Target, an RNA polymerase sigma factor (Sigma-70 family) from Armatimonadota, possibly a single domain of it: MAARQMEDVWRRFKGSGDSRARDAIINNYAYLVKITAGRVVSNLPPNLEREDLYTAGSMGLIKAVDQFDPGRQVKFETYAIALIRGAILESLREEDWVPRSIRERAKTLERAFFELELSLGRPPKED

Starting nanobody, numbered sequentially along the chain rather than by an antibody scheme: QVQLQESGGGLVQAGGSLRLSCAASGNIFGEISMGWYRQAPGKERELVAGITRRGRIKYADSVKGRFTISRDNAKNTVYLQMNSLKPEDTAVYYCAVLIIERTPDPELYFYWGQGTQVTVSS

This is the structural model for those sequences.
């Protein structure tokens, strides 16, 4: 039921640009922002607020919803986690308030995720 | 439930200024950020500016130096001062609010306004 209902919501959004459908999709998957931010924070020094990552991660989720093709053979969650993580790490690299040590750690995490994806041939599920 | 009331849009000549406001009401206890997105006809919705509850700010590159976001936490209101407006700034501007529930299993929610039209004529 939830899977069939979500397929209908995706069809309304991608077919007609239904903004209610778009908002429902975003909110159905917003929990991925919390999960992904938590995984990134666990690899960083403790002087970073988790809530600061939620804003950046939410921009990644919104991009994922807008760009995802439901006709693909890939789960949306897998696609979205990659974009959310990318948006969080990009924010940590670019924003002036981020301490230098965290900025350098973010680069290391980004390389590690890239190397893991190459070795698996797919996006990693976990840290 | 959260309700967003946008105001301040309209028609302005290039080089002019407008100030957008968005007042959030309802159950806003867990708010973590507020911001503005815009969508021009035939284009994707894009971030314009965001501001966290703690005052950390992000701008789209296309508006840096011309737009200023600010917030009044006592009124739960976010503002966008738009100066040196260009025809390419023409769009519907949407207020957005990100909230986390204050429960043992907290969830994130996004709320969106209905939008306010900004039209910049040359």
């Amino acid at each position: 039921m939830a899977a069939r209902q979500m397929e209908d919501v995706w069809r309304r959004f991608k077919g007609s640009g239904d903004s209610r459908a778009r908002d429902a999709i975003i909110n159905n998957y917003a929990y991925l922002v919390k999960i992904t931010a938590g995984r990134v924070v666990s690899n960083l020094p403790p002087n970073l607020e988790r809530e600061d990552l939620y804003t950046a991660g939410s921009m990644g989720l919104i991009k994922a919803v807008d760009q995802f093709d439901p006709g693909r053979q890939v789960k949306f969650e897998t696609y979205a986690i990659a974009l959310i993580r990318g948006a969080i790490l990009e924010s940590l690299r670019e924003e002036d308030w981020v301490p230098r040590s965290i900025r350098e750690r973010a680069k290391t995490l980004e390389r590690a995720f890239f190397e893991l994806e190459l070795s698996l041939g797919r996006p990693p599920k976990e840290d | 439930q959260v309700q967003l009331q946008e105001s301040g849009g309209g028609l302005v000549q290039a080089g002019g200024s407008l100030r957008l406001s968005c007042a959030a009401s309802g159950n806003i206890f867990g708010e973590i950020s507020m911001g503005w997105y815009r969508q021009a006809p035939g284009k994707e919705r894009e971030l314009v500016a965001g501001i966290t509850r703690r005052g950390r700010i992000k701008y789209a590159d296309s508006v840096k130096g011309r737009f200023t976001i600010s917030r009044d936490n006592a009124k739960n209101t976010v503002y966008l001062q738009m100066n040196s407006l260009k025809p390419e700034d023409t769009a519907v501007y949407y207020c957005a609010v990100l909230i986390i529930e204050r429960t043992p299993d907290p969830e994130l929610y996004f709320y969106w306004g209905q939008g306010t039209q900004v039209t910049v004529s040359s």

All structures and outcomes described here are computed; none has been measured in an assay.

### Variant 1: p.Ser33Glu/p.Arg56Phe/p.Pro106Val

This variant changes one residue in each CDR of the starting nanobody, and the three replacements together are predicted to impair binding severely. In the starting design, Ser33 hydrogen-bonds to target Thr55, Arg56 forms a salt bridge with target Asp52, and the backbone of Pro106 hydrogen-bonds to target Lys34. The variant has no reliable predicted placement, so its new contacts cannot be read. Phe56 carries no charge to pair with Asp52, which may contribute, but the three effects cannot be separated. The starting design is kept.

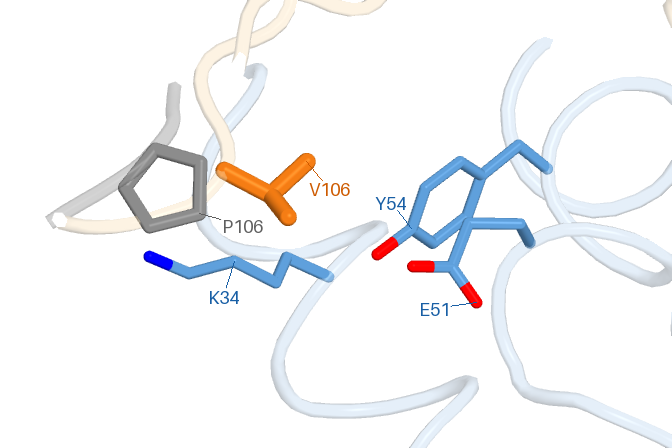
Close-up of p.Pro106Val, with the old side chain in gray, the new one in orange and target residues Lys34, Glu51 and Tyr54 in blue. Throughout, dashed lines are the polar contacts of just the one model drawn; the text goes by what most predictions agree on, which may be fewer bonds.

### Variant 2: p.Phe110Gly

A single CDR3 replacement is made in the starting design, and predicted affinity falls sharply. Phe110 sits among target residues Ile26, Asn27, Ala30, Ser58, Leu61 and Ile62, and its backbone hydrogen-bonds to Asn27. Gly has no side chain to fill that largely nonpolar site, which probably explains the loss. The model gives no trustworthy position for the variant, and the starting design stays in place.

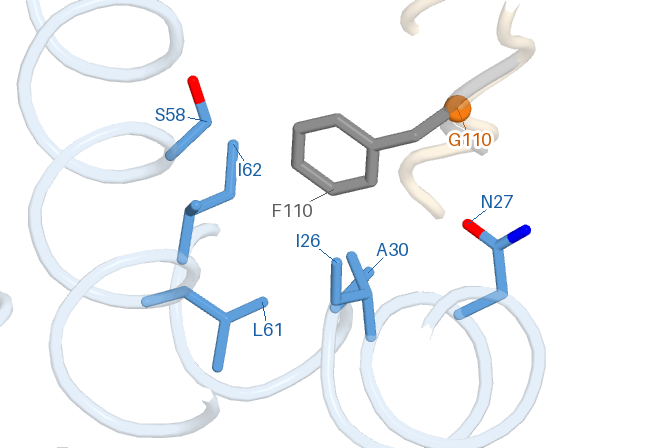
Close-up of p.Phe110Gly, laid onto the earlier design's pose, with target residues Ile26, Asn27, Ala30, Ser58, Leu61 and Ile62.

### Variant 3: p.Glu107Ile

This CDR3 replacement in the starting design is predicted to improve binding. Glu107 has only marginal contact with target Tyr31 and Lys34, and Ile107 has no lasting contact at all. The visible gain lies elsewhere: binder Arg102 now forms a salt bridge with target Glu51. That added charge pairing may help, although Ile107's own contacts do not explain the result. The variant becomes the best design so far.

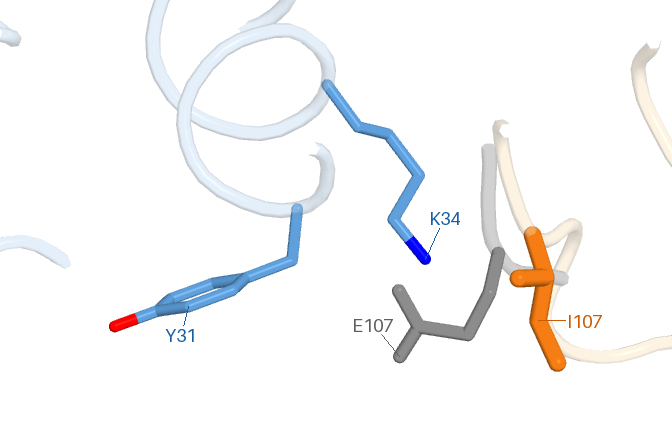
Close-up of p.Glu107Ile, with target residues Tyr31 and Lys34.

### Variant 4: p.Phe110Ile

With Ile107 retained, Phe110 in CDR3 is replaced by Ile, and the change is predicted to be highly damaging. Phe110 still occupies the site formed by target Ile26, Asn27, Ala30, Ser58, Leu61 and Ile62. Ile is also nonpolar, so the loss of aromatic bulk is a plausible cause in this setting. The variant's pose is too uncertain to show which contacts survive. The replacement is not carried forward.

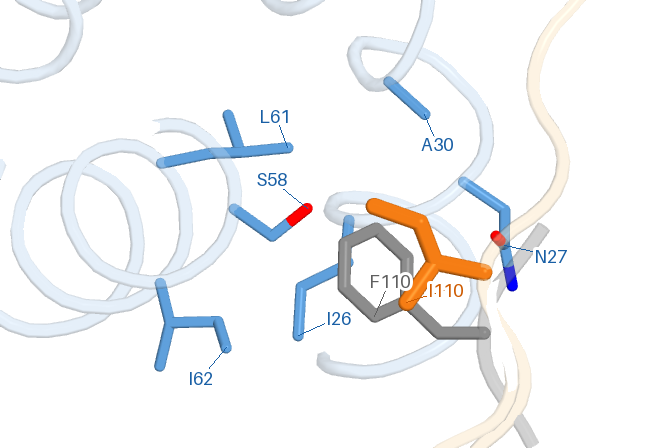
Close-up of p.Phe110Ile, with target residues Ile26, Asn27, Ala30, Ser58, Leu61 and Ile62.

### Variant 5: p.Ser33Ala/p.Leu98Asp/p.Arg102Thr

One CDR1 and two CDR3 replacements are made in the best design so far, and predicted binding is greatly reduced. Before the change, Ser33 hydrogen-bonds to target Thr55, Leu98 lies against target Tyr54, and Arg102 pairs with target Glu51. Thr102 cannot maintain that salt bridge, one likely cost among several that the combination leaves entangled. No dependable pose emerges, and the best design so far is unchanged.

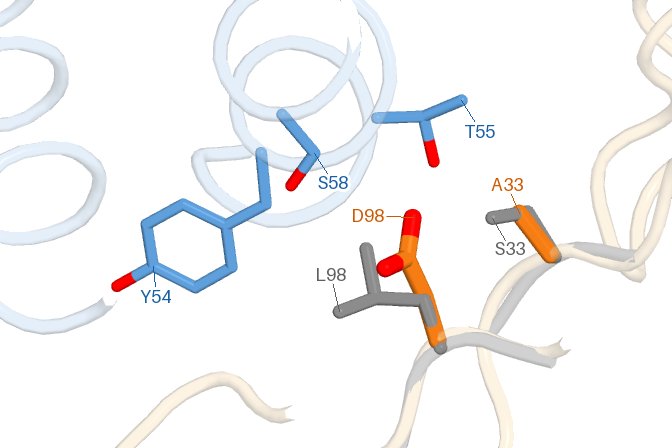
Close-up of p.Ser33Ala and p.Leu98Asp, laid onto the earlier design's pose, with target residues Tyr54, Thr55 and Ser58.

### Variant 6: p.Arg56Leu/p.Lys58Leu/p.Phe110His

Two CDR2 replacements and one in CDR3 are combined in the best design so far; together they are predicted to impair binding by a wide margin. Arg56 forms a salt bridge with target Asp52 and contacts Trp97, Lys58 touches target Met59, and Phe110 fills its mostly nonpolar site. Leu56 cannot pair with Asp52, and this may be part of the problem. With no settled placement and three simultaneous changes, the share of each remains unknown. None is kept.

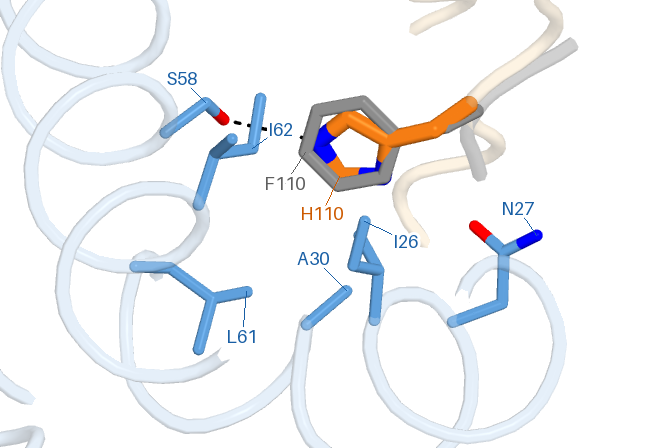
Close-up of p.Phe110His, with target residues Ile26, Asn27, Ala30, Ser58, Leu61 and Ile62.

### Variant 7: p.Glu31Ile/p.Ser33Trp/p.Met34Arg

Three CDR1 replacements enter the best design so far, and predicted affinity rises. Positions 31 and 34 have no lasting target contact before or after. Ser33 gives up its hydrogen bond to target Thr55, while Trp33 covers both Thr55 and Met59. Phe110 also reaches Met59, and Arg53 gains a salt bridge with target Glu51 as Arg102 loses its own. Trp33's larger aromatic surface may drive the gain, but this combination cannot prove it. All three replacements are carried forward.

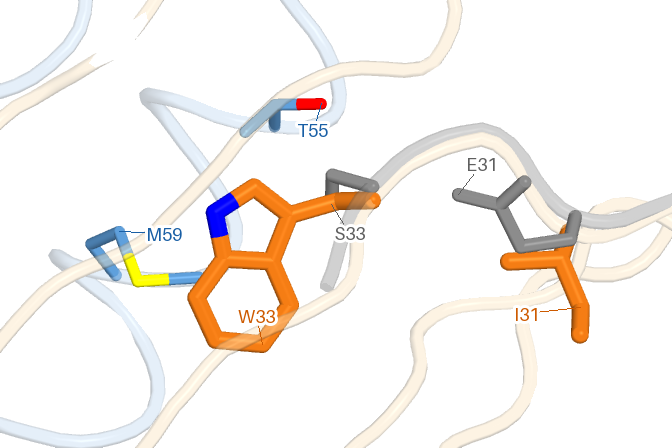
Close-up of p.Glu31Ile and p.Ser33Trp, with target residues Thr55 and Met59.

### Variant 8: p.Trp33Ser

Restoring Ser33 alone, with Ile31 and Arg34 left in place, is predicted to be strongly damaging. Ser33 recovers its hydrogen bond to target Thr55, and Lys58 returns to Met59, but Trp33's contact with Met59 disappears, as does that of Phe110. In this background, the broad aromatic contact appears to be worth more than the small polar one. Trp33 therefore stays in the best design so far.

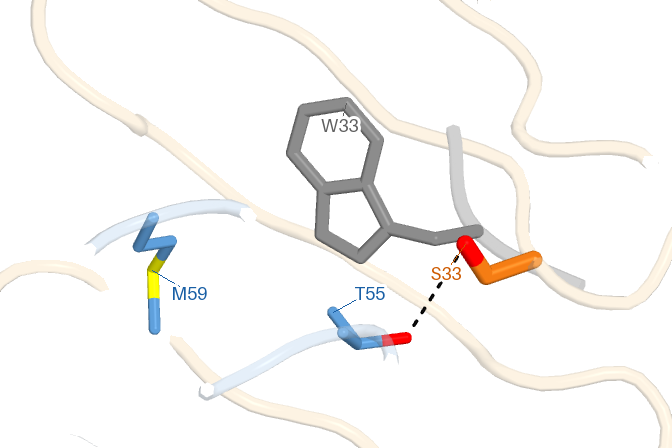
Close-up of p.Trp33Ser, with target residues Thr55 and Met59.

### Variant 9: p.Ile32Thr/p.Arg56Ser/p.Leu98Asp

This variant places one replacement in each CDR of the best design so far, and predicted binding is again greatly reduced. Ile32 now rests against target Glu51, Arg56 against Trp97, and Leu98 against Thr55 and Ser58. All three new side chains are smaller or more polar than the old ones, so lost surface contact is a reasonable suspicion. The interface cannot be modelled with confidence, and no single replacement can be blamed. The best design so far stands.

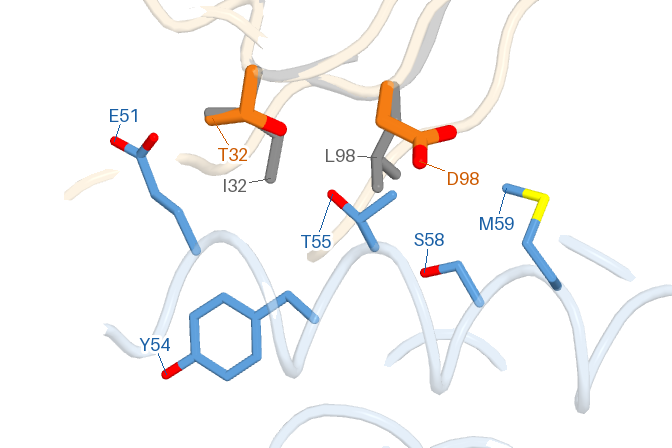
Close-up of p.Ile32Thr and p.Leu98Asp, laid onto the earlier design's pose, with target residues Glu51, Tyr54, Thr55, Ser58 and Met59.

### Variant 10: p.Phe110Ile

The earlier CDR3 replacement is repeated, now with Trp33, Ile31 and Arg34 present, and predicted binding is essentially unchanged. Ile110 keeps its contacts with target Ile26 and Ile62 and its backbone hydrogen bond to Asn27, while losing those with Ser58 and Met59. Retaining the nonpolar core of the site may be sufficient here. The contacts do not show why the same change is so costly in the earlier background. Phe110 remains for now.

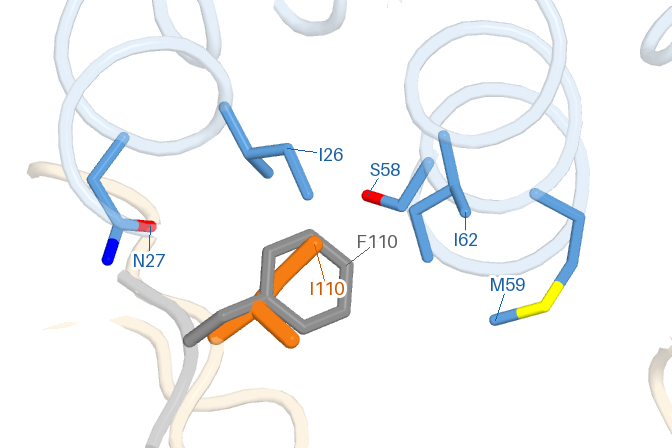
Close-up of p.Phe110Ile, with target residues Ile26, Asn27, Ser58, Met59 and Ile62.

### Variant 11: p.Tyr109Arg

Replacing this CDR3 residue in the best design so far is predicted to impair binding heavily. Tyr109 lies against target Asn27; Arg109 instead hydrogen-bonds to target Ser42. The whole binder shifts, and framework Tyr37 loses its contact with target Ile62. The longer, charged side chain probably favors a different and poorer arrangement, with one new hydrogen bond failing to compensate. Tyr109 is retained.

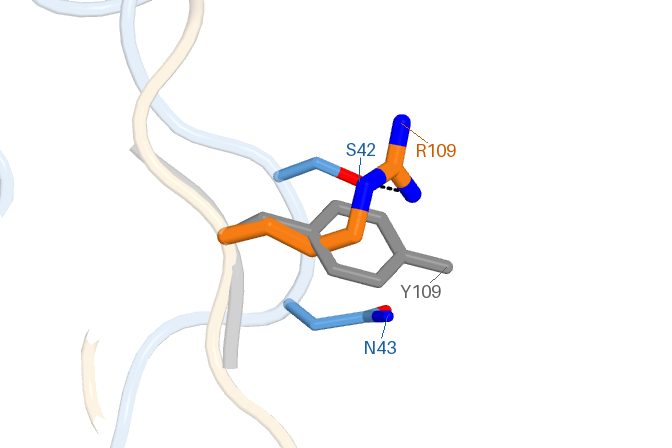
Close-up of p.Tyr109Arg, with the old binder laid onto the new pose and target residues Ser42 and Asn43.

### Variant 12: p.Arg53Phe/p.Leu98Met/p.Phe110Asn

One CDR2 and two CDR3 replacements are made in the best design so far, and predicted affinity drops steeply. Arg53 pairs with target Glu51, Leu98 touches Thr55 and Ser58, and Phe110 contacts Ile26, Ser58, Met59 and Ile62. Asn110 brings a smaller, polar side chain to a largely nonpolar site, a likely handicap. The loss of the Arg53 charge may matter too, and the uncertain pose cannot separate them. Nothing is carried forward.

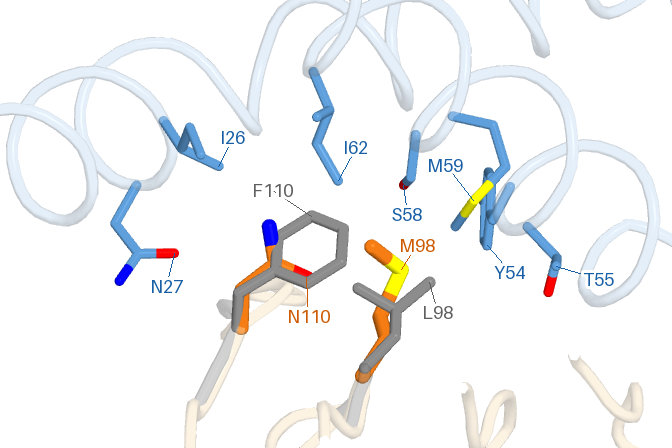
Close-up of p.Leu98Met and p.Phe110Asn, laid onto the earlier design's pose, with target residues Ile26, Asn27, Tyr54, Thr55, Ser58, Met59 and Ile62.

### Variant 13: p.Ile32Glu/p.Leu98Arg/p.Ile100Arg

Three nonpolar residues, one in CDR1 and two in CDR3, become charged, and the result is predicted to be severely damaging. In the best design so far, Ile32 touches target Glu51, Leu98 touches Thr55 and Ser58, and Ile100 lies against Tyr54. Glu32 would bring a negative charge close to Glu51, so repulsion is a plausible contributor. The model settles on no clear pose, and the individual effects stay unresolved. All three original residues remain.

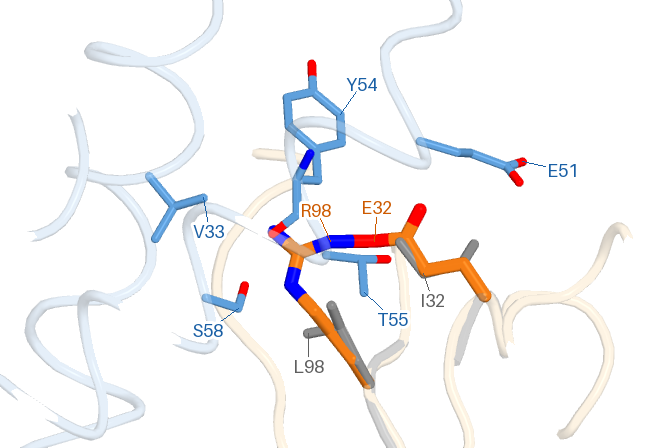
Close-up of p.Ile32Glu and p.Leu98Arg, laid onto the earlier design's pose, with target residues Val33, Glu51, Tyr54, Thr55 and Ser58.

### Variant 14: p.Ile100Met/p.Pro106Glu/p.Phe110Ile

Three CDR3 replacements are made in the best design so far, and together they are predicted to be advantageous. Met100 keeps the contact with target Tyr54. Glu106 adds a salt bridge with target Arg50, a hydrogen bond to Tyr54 and contact with Lys34, replacing Pro106's backbone hydrogen bond to Lys34. Ile110 behaves as it does in the single replacement, which is neutral in this background. Glu106's charge pairing is therefore a likely source of the gain, though Met100 may share it. The variant becomes the best design so far.

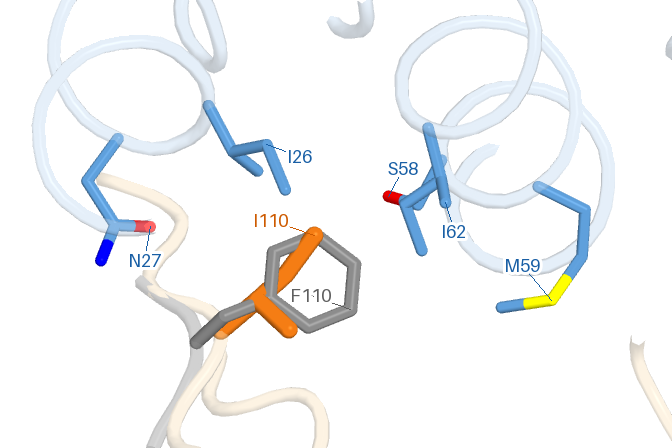
Close-up of p.Phe110Ile, with target residues Ile26, Asn27, Ser58, Met59 and Ile62.

### Variant 15: p.Trp33Ser/p.Met100Ile/p.Glu106Pro

Three positions return to their starting residues while Ile110 stays, and predicted binding is plainly reduced. Ser33 regains a hydrogen bond to target Thr55 but loses Met59. Ile100 still touches Tyr54, whereas Pro106 keeps only a backbone hydrogen bond to Lys34, without the salt bridge to Arg50. Losing that charge pair and Trp33's aromatic surface probably outweighs the contacts recovered by Ile32, Thr52 and Lys58. The reversions are not kept.

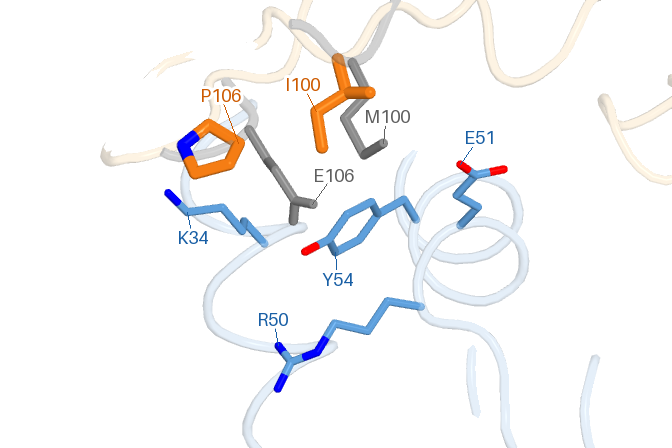
Close-up of p.Met100Ile and p.Glu106Pro, with target residues Lys34, Arg50, Glu51 and Tyr54.

### What this target favors

The best design overall is Variant 14, whose predicted binding is far better than the starting nanobody's: QVQLQESGGGLVQAGGSLRLSCAASGNIFGIIWRGWYRQAPGKERELVAGITRRGRIKYADSVKGRFTISRDNAKNTVYLQMNSLKPEDTAVYYCAVLIMERTPDEILYIYWGQGTQVTVSS

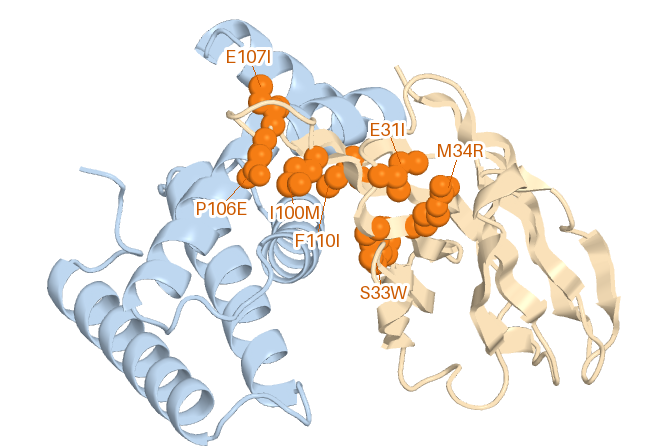
The whole final complex, with the target in pale blue, the binder in pale orange and the side chains that differ from the start as orange spheres.

The predictions favor a large aromatic residue at position 33, where Trp covers target Thr55 and Met59. Position 110 needs a nonpolar side chain beside Ile26 and Ile62: Gly is damaging, and Ile is tolerated only once the Trp33 background is present. Tyr109 is best left alone, since Arg shifts the binder.

At position 106, an acidic residue suits target Arg50 and Lys34, although Glu106 is tested only alongside other changes. Ile107 is favored for reasons its contacts leave open.

In CDR2, Arg53, Arg54 and Arg56 face the acidic target residues Glu49, Glu51, Asp52 and Glu95. Keeping them basic is sensible, but replacements at 53 and 56 fail only in combinations, and 54 is untested. The same doubt applies to keeping positions 32, 98 and 100 nonpolar near Glu51, Thr55, Ser58 and Tyr54; Met is accepted at 100. The changes to avoid are an acidic residue near Glu51, loss of bulk at 33, and small or polar side chains at 110.